# Editing a minibinder against ribosomal silencing factor RsfS

The target was bacterial ribosomal silencing factor RsfS.

Target sequence: MNQAQTQPASSGAAAPPIADDPDSLHALVLKSLDDDQAQDVVSIPLEGKTAIADHMVIASGRSSRQVAAIAQKLGERIKQGGFGSVRIEGLPAADWVLVDAGDVIVHVFRPEVRGFYNLERMWGFGDGASAGAA

Starting binder: SREELAEALRRFMREEGITAVQLGTRIIEAWREVRDALDRDPDASEELRRRVDAALGEAFLVAVLLYLEERARQ

Modelled complex:
Amino acid sequence: MNQAQTQPASSGAAAPPIADDPDSLHALVLKSLDDDQAQDVVSIPLEGKTAIADHMVIASGRSSRQVAAIAQKLGERIKQGGFGSVRIEGLPAADWVLVDAGDVIVHVFRPEVRGFYNLERMWGFGDGASAGAA
Amino acid sequence: SREELAEALRRFMREEGITAVQLGTRIIEAWREVRDALDRDPDASEELRRRVDAALGEAFLVAVLLYLEERARQ
């Protein structure tokens, strides 16, 4: 078993992303990303922030090939799970791939692109210390 | 201001006939091109690199917000 990211659910330092309903789209998304060894997975609940979706999920792949594979498999599994169609954008370059499944919006990045833009801070997540200081 | 940038980018998208996601992709491409150029320029400063990153990062964030805004209107 490859431990490509921080410990899944075995560490007391940070709770892993956990879906409220194991049969939900959100649960399927998190499992798909884990199965394909996506790195640094962050799930941001959007309730109270916007009504367009329930979650924004952000993850990284080690290469353009892995980013593309993660996104393609995710889209495939969402359809197979009966959650409808998905919109996938950014596949030719795979620096940033948007997988829009309606209630869950997923961004898969190359790490250098992710660090440059830091989408986690758009909702005040990922660096709570700086948000609290302000 | 971010609002002024969003309005300018909405206009640009309309004039170019591109979506918010296509705008975001163009911004990443521009960032890589400028970064590569700065890497080749012995006179490029850390400050210039930081300013470019900040400007293009803000534009990318706005592109994502415009995508979410369009979704909300559907």
């Amino acid at each position: 078993m490859n431990q490509a990211q921080t410990q899944p659910a075995s560490s007391g330092a940070a709770a892993p992303p956990i879906a409220d309903d194991p049969d939900s789209l959100h649960a399927l998304v998190l499992k798909s990303l884990d199965d394909d060894q996506a790195q640094d997975v962050v799930s941001i609940p959007l309730e109270g922030k916007t009504a367009i979706a329930d979650h924004m999920v952000i993850a990284s792949g080690r290469s353009s090939r892995q980013v593309a594979a993660i996104a393609q498999k995710l889209g495939e599994r969402i359809k197979q799970g009966g959650f409808g169609s998905v919109r996938i954008e950014g596949l030719p370059a795979a620096d940033w791939v948007l997988v829009d499944a309606g209630d869950v919006i997923v961004h898969v990045f190359r790490p250098e692109v992710r660090g440059f833009y830091n989408l986690e801070r758009m909702w005040g997540f990922g660096d709570g210390a700086s948000a609290g200081a302000a | 201001s971010r609002e002024e940038l969003a309005e300018a980018l909405r206009r640009f998208m309309r004039e170019e006939g591109i979506t918010a996601v296509q705008l975001g992709t163009r911004i990443i491409e521009a960032w890589r091109e400028v970064r590569d150029a700065l890497d080749r320029d012995p006179d490029a400063s850390e400050e210039l690199r930081r300013r470019v990153d900040a400007a293009l990062g803000e534009a990318f964030l706005v592109a994502v917000l415009l995508y979410l805004e369009e979704r909300a209107r559907q």

Every structure and binding effect described here was predicted by computation, not measured.

## p.Leu68His

The first mutant put histidine in place of Leu68, which sat on binder helix 3 against target Ile52 and Trp123. The edit was predicted to be very damaging, so the starting design remained the running best. His68 kept Ile52 but lost Trp123, and binder Val64 came off target Met122. A polar ring probably suited this greasy patch poorly.

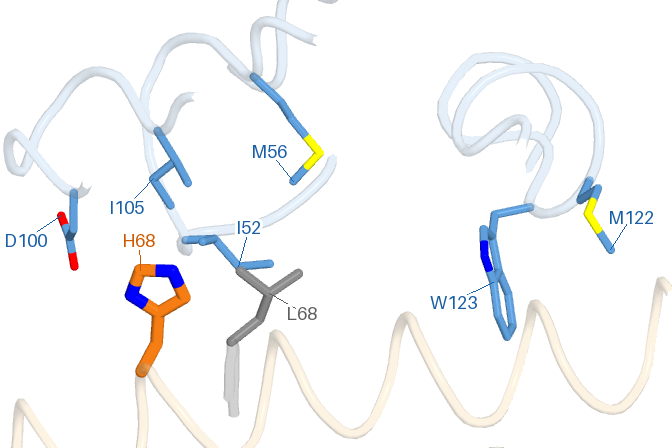
p.Leu68His near target Ile52, Met122 and Trp123, with the old side chain in gray, the new one in orange and target residues in blue. Only one of the repeated predictions is pictured each time, with dashes for its possible hydrogen bonds; the description keeps to bonds found in a majority of the models.

## p.Ile28Pro + p.Trp31Tyr

On binder helix 2, Ile28 touched target Asp95, Trp96 and Val113, while Trp31 leaned on target Phe116. Replacing both gave a large predicted loss, and the pair was dropped. Pro28 met only target Tyr117, Tyr31 stayed on Phe116, and binder Arg32 lost its salt bridge to target Glu112. Proline may have distorted the helix, although neither edit was tested alone.

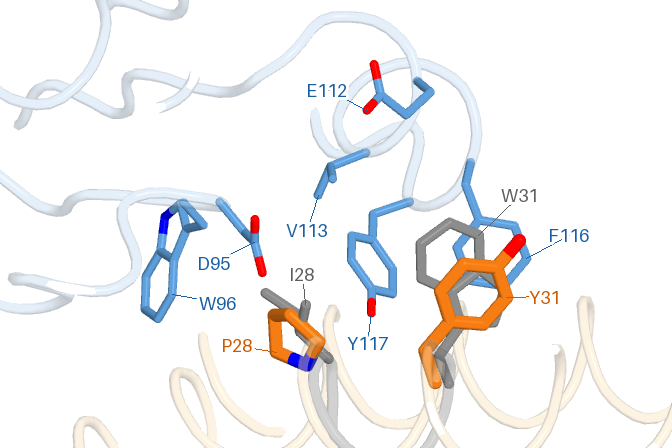
p.Ile28Pro + p.Trp31Tyr beside target Asp95, Trp96, Phe116 and Tyr117.

## p.Phe60His + p.Leu65Ile

Binder Phe60, on helix 3, nestled among target Trp96, Phe109, Tyr117 and Leu119, and binder Leu65 touched target Met122. This mutant was expected to hurt and was not kept. Ile65 still reached Met122, whereas His60 lost Phe109 and Leu119. That made added polarity at position 60 the likelier cause, without proving it.

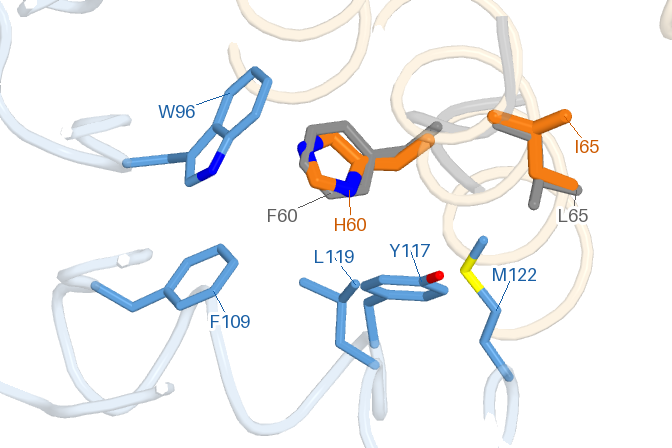
p.Phe60His + p.Leu65Ile with target Trp96, Phe109, Leu119 and Met122.

## p.Gly57Met + p.Leu68Met

Two methionines went into binder helix 3, replacing Gly57, which grazed target Phe116 and Tyr117, and Leu68, which rested on target Ile52 and Trp123. They were predicted to be tolerated, leaving the running best unchanged. Met57 lay against Phe116, and Met68 kept both of leucine's partners while adding target Thr50. Methionine plausibly preserved the hydrophobic contact that histidine had disturbed.

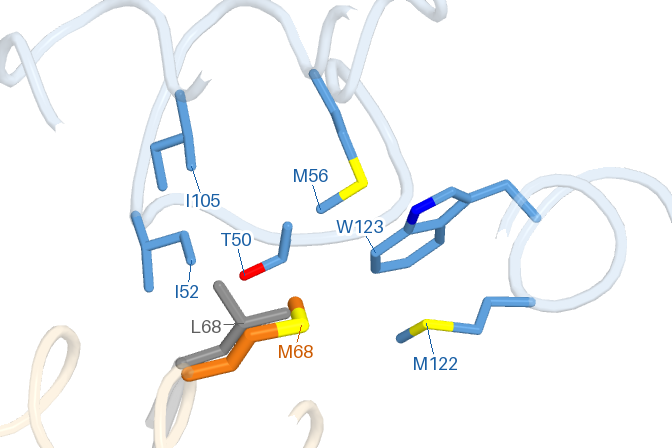
p.Leu68Met among target Thr50, Ile52 and Trp123.

## p.Phe60Tyr

This edit added a hydroxyl to binder Phe60, in its pocket of target Trp96, Phe109, Tyr117 and Leu119. It was predicted to weaken binding sharply and was discarded. Tyr60 retained the aromatic neighbours but lost Leu119. The likely cost was burying a hydroxyl, which gives up water and needs a hydrogen-bond partner in return.

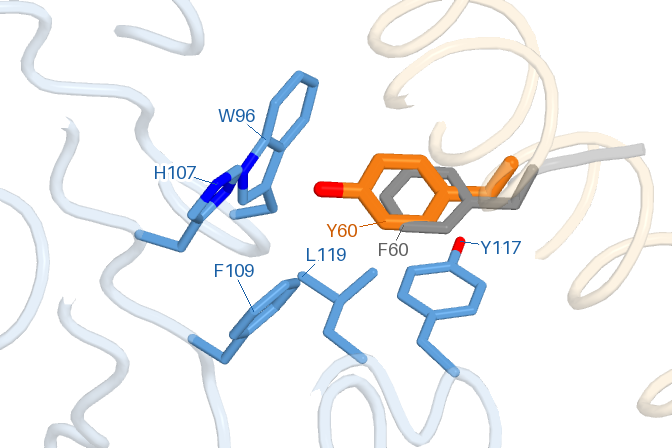
p.Phe60Tyr amid target Trp96, Phe109, Tyr117 and Leu119.

## p.Gly57Glu

Binder Gly57, only just in reach of target Phe116 and Tyr117, became glutamate. The predicted effect was neutral, and the edit was not adopted. Glu57 contacted both rings, while binder Val64 lost target Leu119. Since methionine had also been accommodated, this position probably lay at an open edge of the interface.

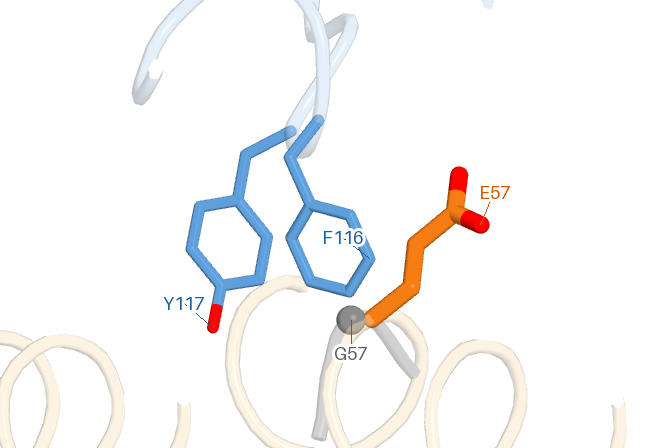
p.Gly57Glu next to target Phe116 and Tyr117.

## p.Leu56Ala + p.Tyr67Trp

On binder helix 3, Leu56 skimmed target Phe116 and Tyr117, while Tyr67 lay on target Leu98 and Asp100 and hydrogen-bonded to the latter. Together the edits were predicted to be advantageous, and this mutant became the running best.

Trp67 kept Leu98 and Asp100 as neighbours, reached target Ile105 and hydrogen-bonded to target Glu89. Ala56 settled against Phe116, and binder Phe60 gained target Val113, though binder Leu68 lost target Ile52. The broader indole may have covered the target's strands better, and alanine may have allowed a closer approach, but their contributions could not be separated.

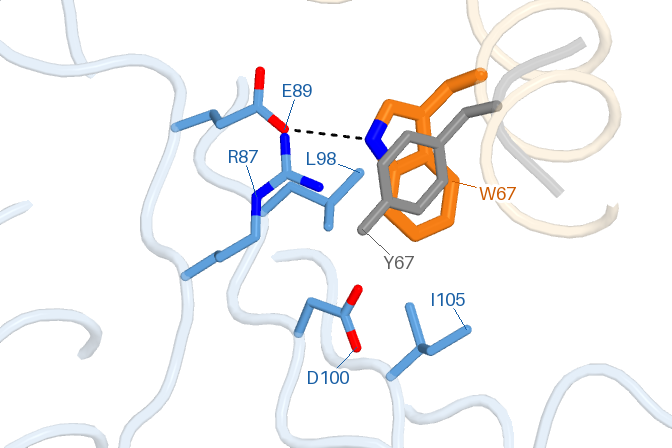
p.Tyr67Trp with target Glu89, Leu98, Asp100 and Ile105.

## p.Phe60Ile + p.Leu65Gln

Binder Phe60 now touched target Trp96, Phe109, Val113, Phe116 and Tyr117, while binder Leu65 hardly reached target Met122. The double edit was predicted to be tolerated but was not carried forward. Ile60 only brushed Tyr117, Gln65 met Met122, and binder Ala63 and Leu68 picked up target Trp96 and Met56, respectively. Those contacts may have compensated for the missing ring, and isoleucine at least kept position 60 nonpolar.

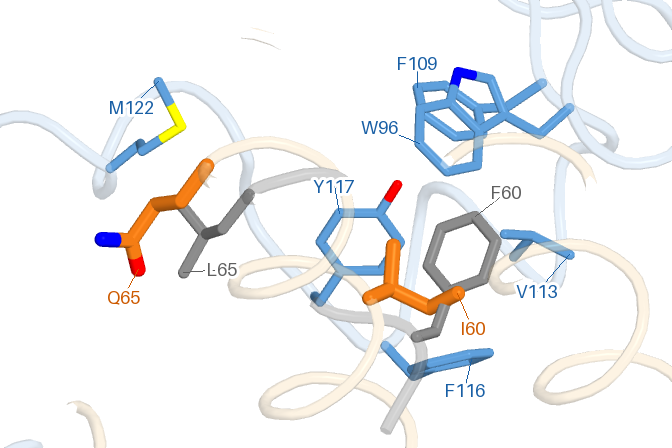
p.Phe60Ile + p.Leu65Gln near target Trp96, Phe109, Tyr117 and Met122.

## p.Leu61Gly + p.Trp67Ile

This mutant shrank two residues of binder helix 3: Leu61, which contacted target Met122, and Trp67, which spanned target Glu89, Leu98, Asp100 and Ile105. A large predicted loss ruled it out. Gly61 made only glancing contacts, and Ile67 exchanged all of tryptophan's partners for target Trp96. Reduced coverage and glycine's tendency to loosen helices could both have contributed.

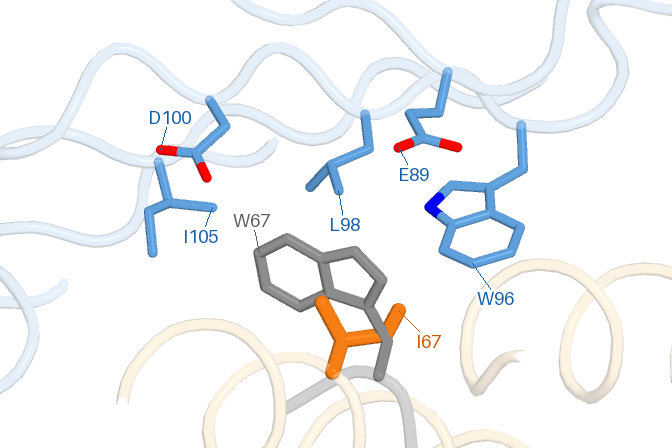
p.Trp67Ile beside target Glu89, Trp96, Leu98 and Ile105.

## p.Ile28Val

Binder Ile28, by then touching target Asp95 and Val113, was shortened by one carbon. The edit was predicted to strengthen binding and joined the running best. Val28 had the same partners, so the contacts did not explain the gain.

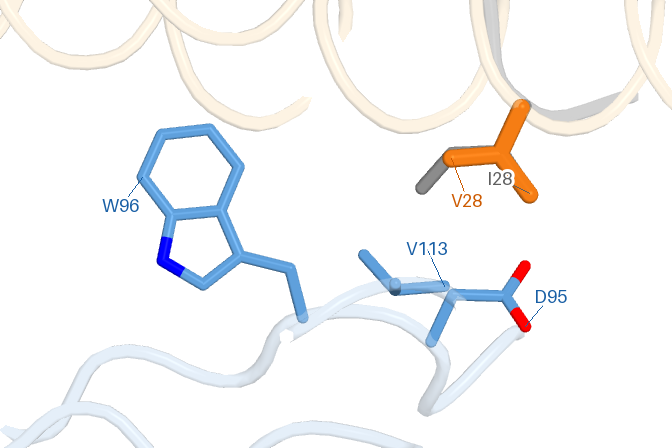
p.Ile28Val with target Asp95, Trp96 and Val113.

## p.Phe60Gln

Glutamine replaced binder Phe60, whose ring lay against target Trp96, Phe109, Val113 and Phe116. This was expected to hurt badly, and phenylalanine stayed. Gln60 made only faint contact with Trp96 and Val113. Alongside the histidine, tyrosine and isoleucine mutants, it suggested that this pocket accepted a smaller hydrophobe more readily than a polar group.

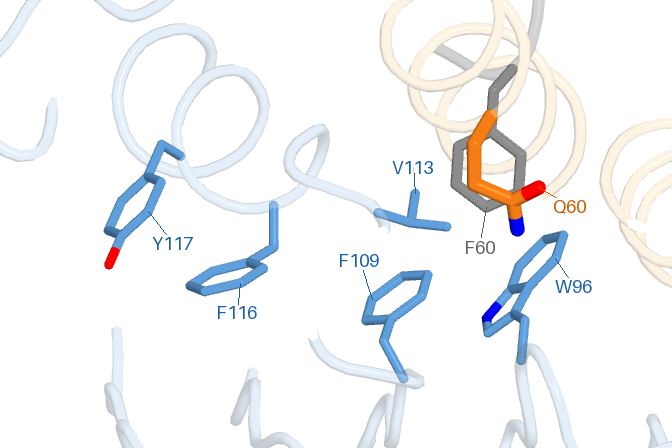
p.Phe60Gln among target Trp96, Phe109, Val113 and Phe116.

## p.Arg32Pro

Arg32, on binder helix 2, formed salt bridges with target Asp95 and Glu112, despite the like charge of target Arg110 nearby. Proline here was predicted to be highly damaging and was rejected. Pro32 had no stable target contact, and the binder shifted, losing among other contacts the hydrogen bond from its Thr19 to target Glu89. Lost charge pairing and a strained helix were both plausible causes.

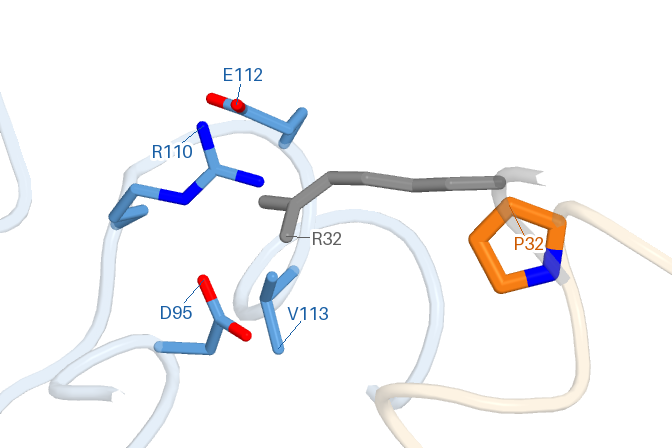
p.Arg32Pro near target Asp95, Arg110 and Glu112.

## p.Val28Lys + p.Trp31Tyr

Binder Val28 sat against target Asp95 and Val113, and binder Trp31 against target Glu112 and Phe116. Changing both was predicted to weaken binding greatly, so the running best stood. Lys28 formed a salt bridge with Asp95 but lost Val113, Tyr31 kept only Phe116, and binder Phe60 came away from target Trp96 and Phe109. The new charge pair apparently could not repay the disrupted packing, whichever edit caused it.

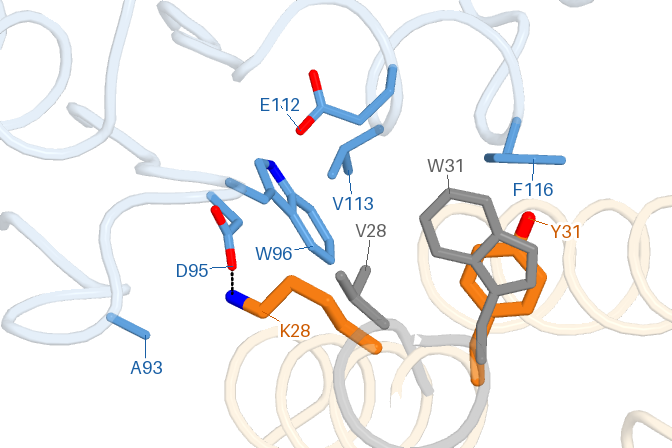
p.Val28Lys + p.Trp31Tyr with target Asp95, Glu112, Val113 and Phe116.

## p.Thr25Asn

Thr25, on binder helix 2, made only marginal contact with target Ala93. Asparagine brought a predicted gain and was carried forward. Asn25 fitted against target Ala93 and Trp96 and hydrogen-bonded to the backbone of target Asp95 and Trp96. Binder Trp67 also gained target Met56 and His107. The amide probably reached backbone groups that the shorter threonine could not.

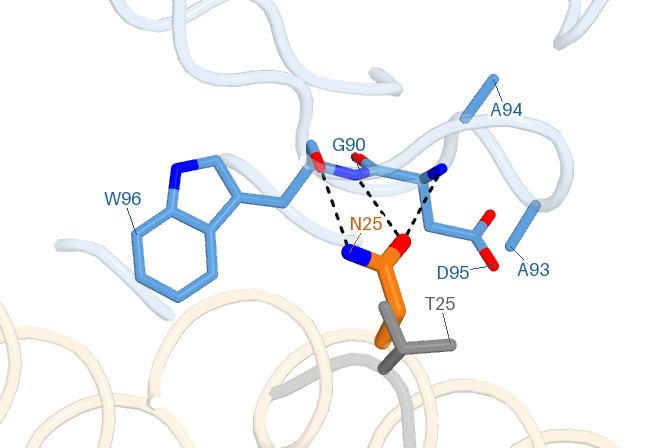
p.Thr25Asn beside target Ala93, Asp95 and Trp96.

## p.Val21Arg

One turn earlier on the same helix, binder Val21 rested on target Glu89, Trp96 and Leu98. Arginine was expected to hurt severely and was not retained. It hydrogen-bonded to the backbone of Glu89 and Trp96 but lost Leu98. Binder Thr19 also lost its bond to Glu89, and binder Asn25 lost target Ala93 and its bond to target Asp95. The long side chain seemed to displace its neighbours.

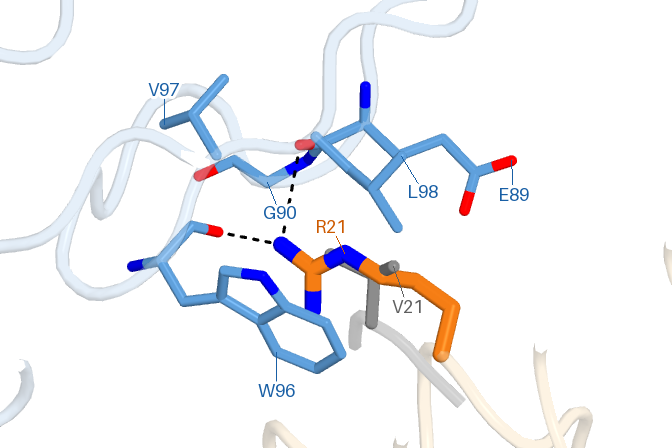
p.Val21Arg near target Glu89, Trp96 and Leu98.

## p.Val21Asn + p.Val28Ile

This mutant changed binder Val21, on target Glu89, Trp96 and Leu98, and restored isoleucine at binder position 28, on target Asp95 and Val113. The result was a predicted loss, so both valines stayed. Each position kept its partners, and Asn21 added bonds to the backbone of target Gly90 and Trp96, yet binder Thr19 and Asn25 suffered the same losses as with arginine. A polar residue at 21 may have competed with them, although undoing the earlier valine edit could also have accounted for the result.

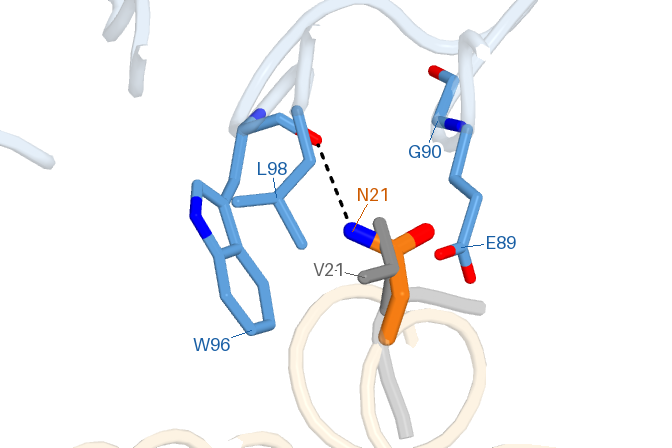
p.Val21Asn with target Glu89, Gly90, Trp96 and Leu98.

## p.Arg71Asn

Near the end of binder helix 3, Arg71 formed a salt bridge with target Asp100, hydrogen-bonded to the backbone of target Ile52 and Gly102, and touched target Ile105. The edit was predicted to be damaging, and arginine was kept. Asn71 scarcely reached Ile52 and Asp100, presumably lacking both the length and the charge for that network.

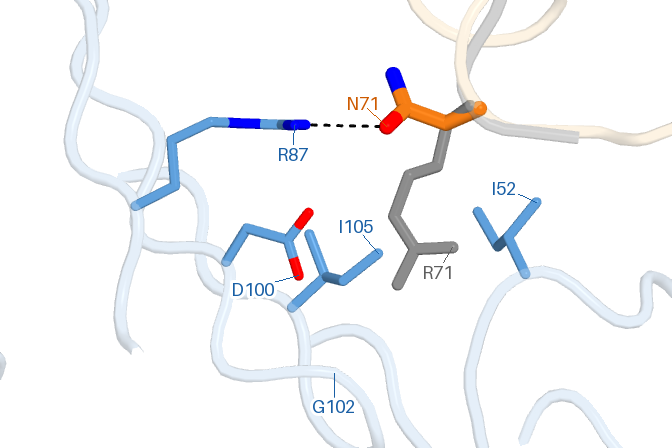
p.Arg71Asn beside target Ile52, Asp100, Gly102 and Ile105.

## p.Val28Lys + p.Trp67Tyr

Binder Val28 contacted target Asp95 and Val113, while binder Trp67 covered target Met56, Leu98, Ile105 and His107. Replacing them produced a large predicted loss, and neither edit was kept. The mutant could not be placed reliably on the target, so no contacts could explain the result. Lysine at 28 had appeared in another unfavorable pair, and tyrosine undid half of a favorable one, so either might have contributed.

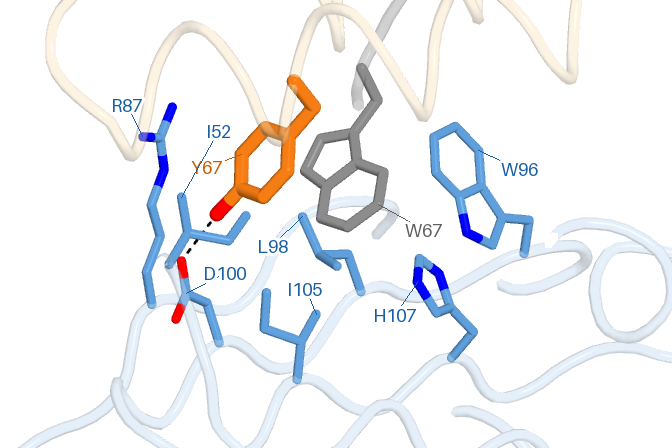
p.Trp67Tyr with target Leu98, Asp100, Ile105 and His107.

## The final design and what the predictions favor

The best design overall combined p.Thr25Asn + p.Ile28Val + p.Leu56Ala + p.Tyr67Trp, a large predicted gain over the start, with a confidently modelled interface.

Final binder: SREELAEALRRFMREEGITAVQLGNRIVEAWREVRDALDRDPDASEELRRRVDAAAGEAFLVAVLLWLEERARQ

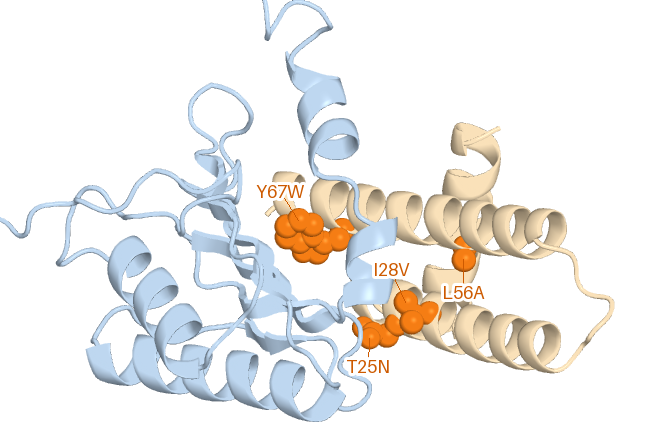
The whole final complex, with the target in pale blue, the binder in pale orange and side chains that differ from the start as orange spheres.

On binder helix 2, the predictions favored compact valines at 21 and 28, and an asparagine at 25 to bond with the backbone of target Asp95 and Trp96. They also favored keeping binder Trp31 against target Phe116 and binder Arg32 paired with target Asp95 and Glu112, although the former was only changed in pairs and the latter only to proline.

On binder helix 3, they favored nonpolar side chains at 60 and 68, tryptophan at 67 over the target's strands together with alanine at 56, and a long, positive arginine at 71 facing target Asp100. Binder Leu61 and Val64 supplied hydrophobic contact with target Met122, while positions 57 and 65 appeared more permissive.

The changes to avoid, by these predictions, were polar groups at binder positions 21, 60 and 68, proline or glycine in the contacting helices, and combinations carrying lysine at 28 or a smaller residue at 67. A new hydrogen bond or salt bridge was not enough for a predicted gain when it disturbed the contacts around it.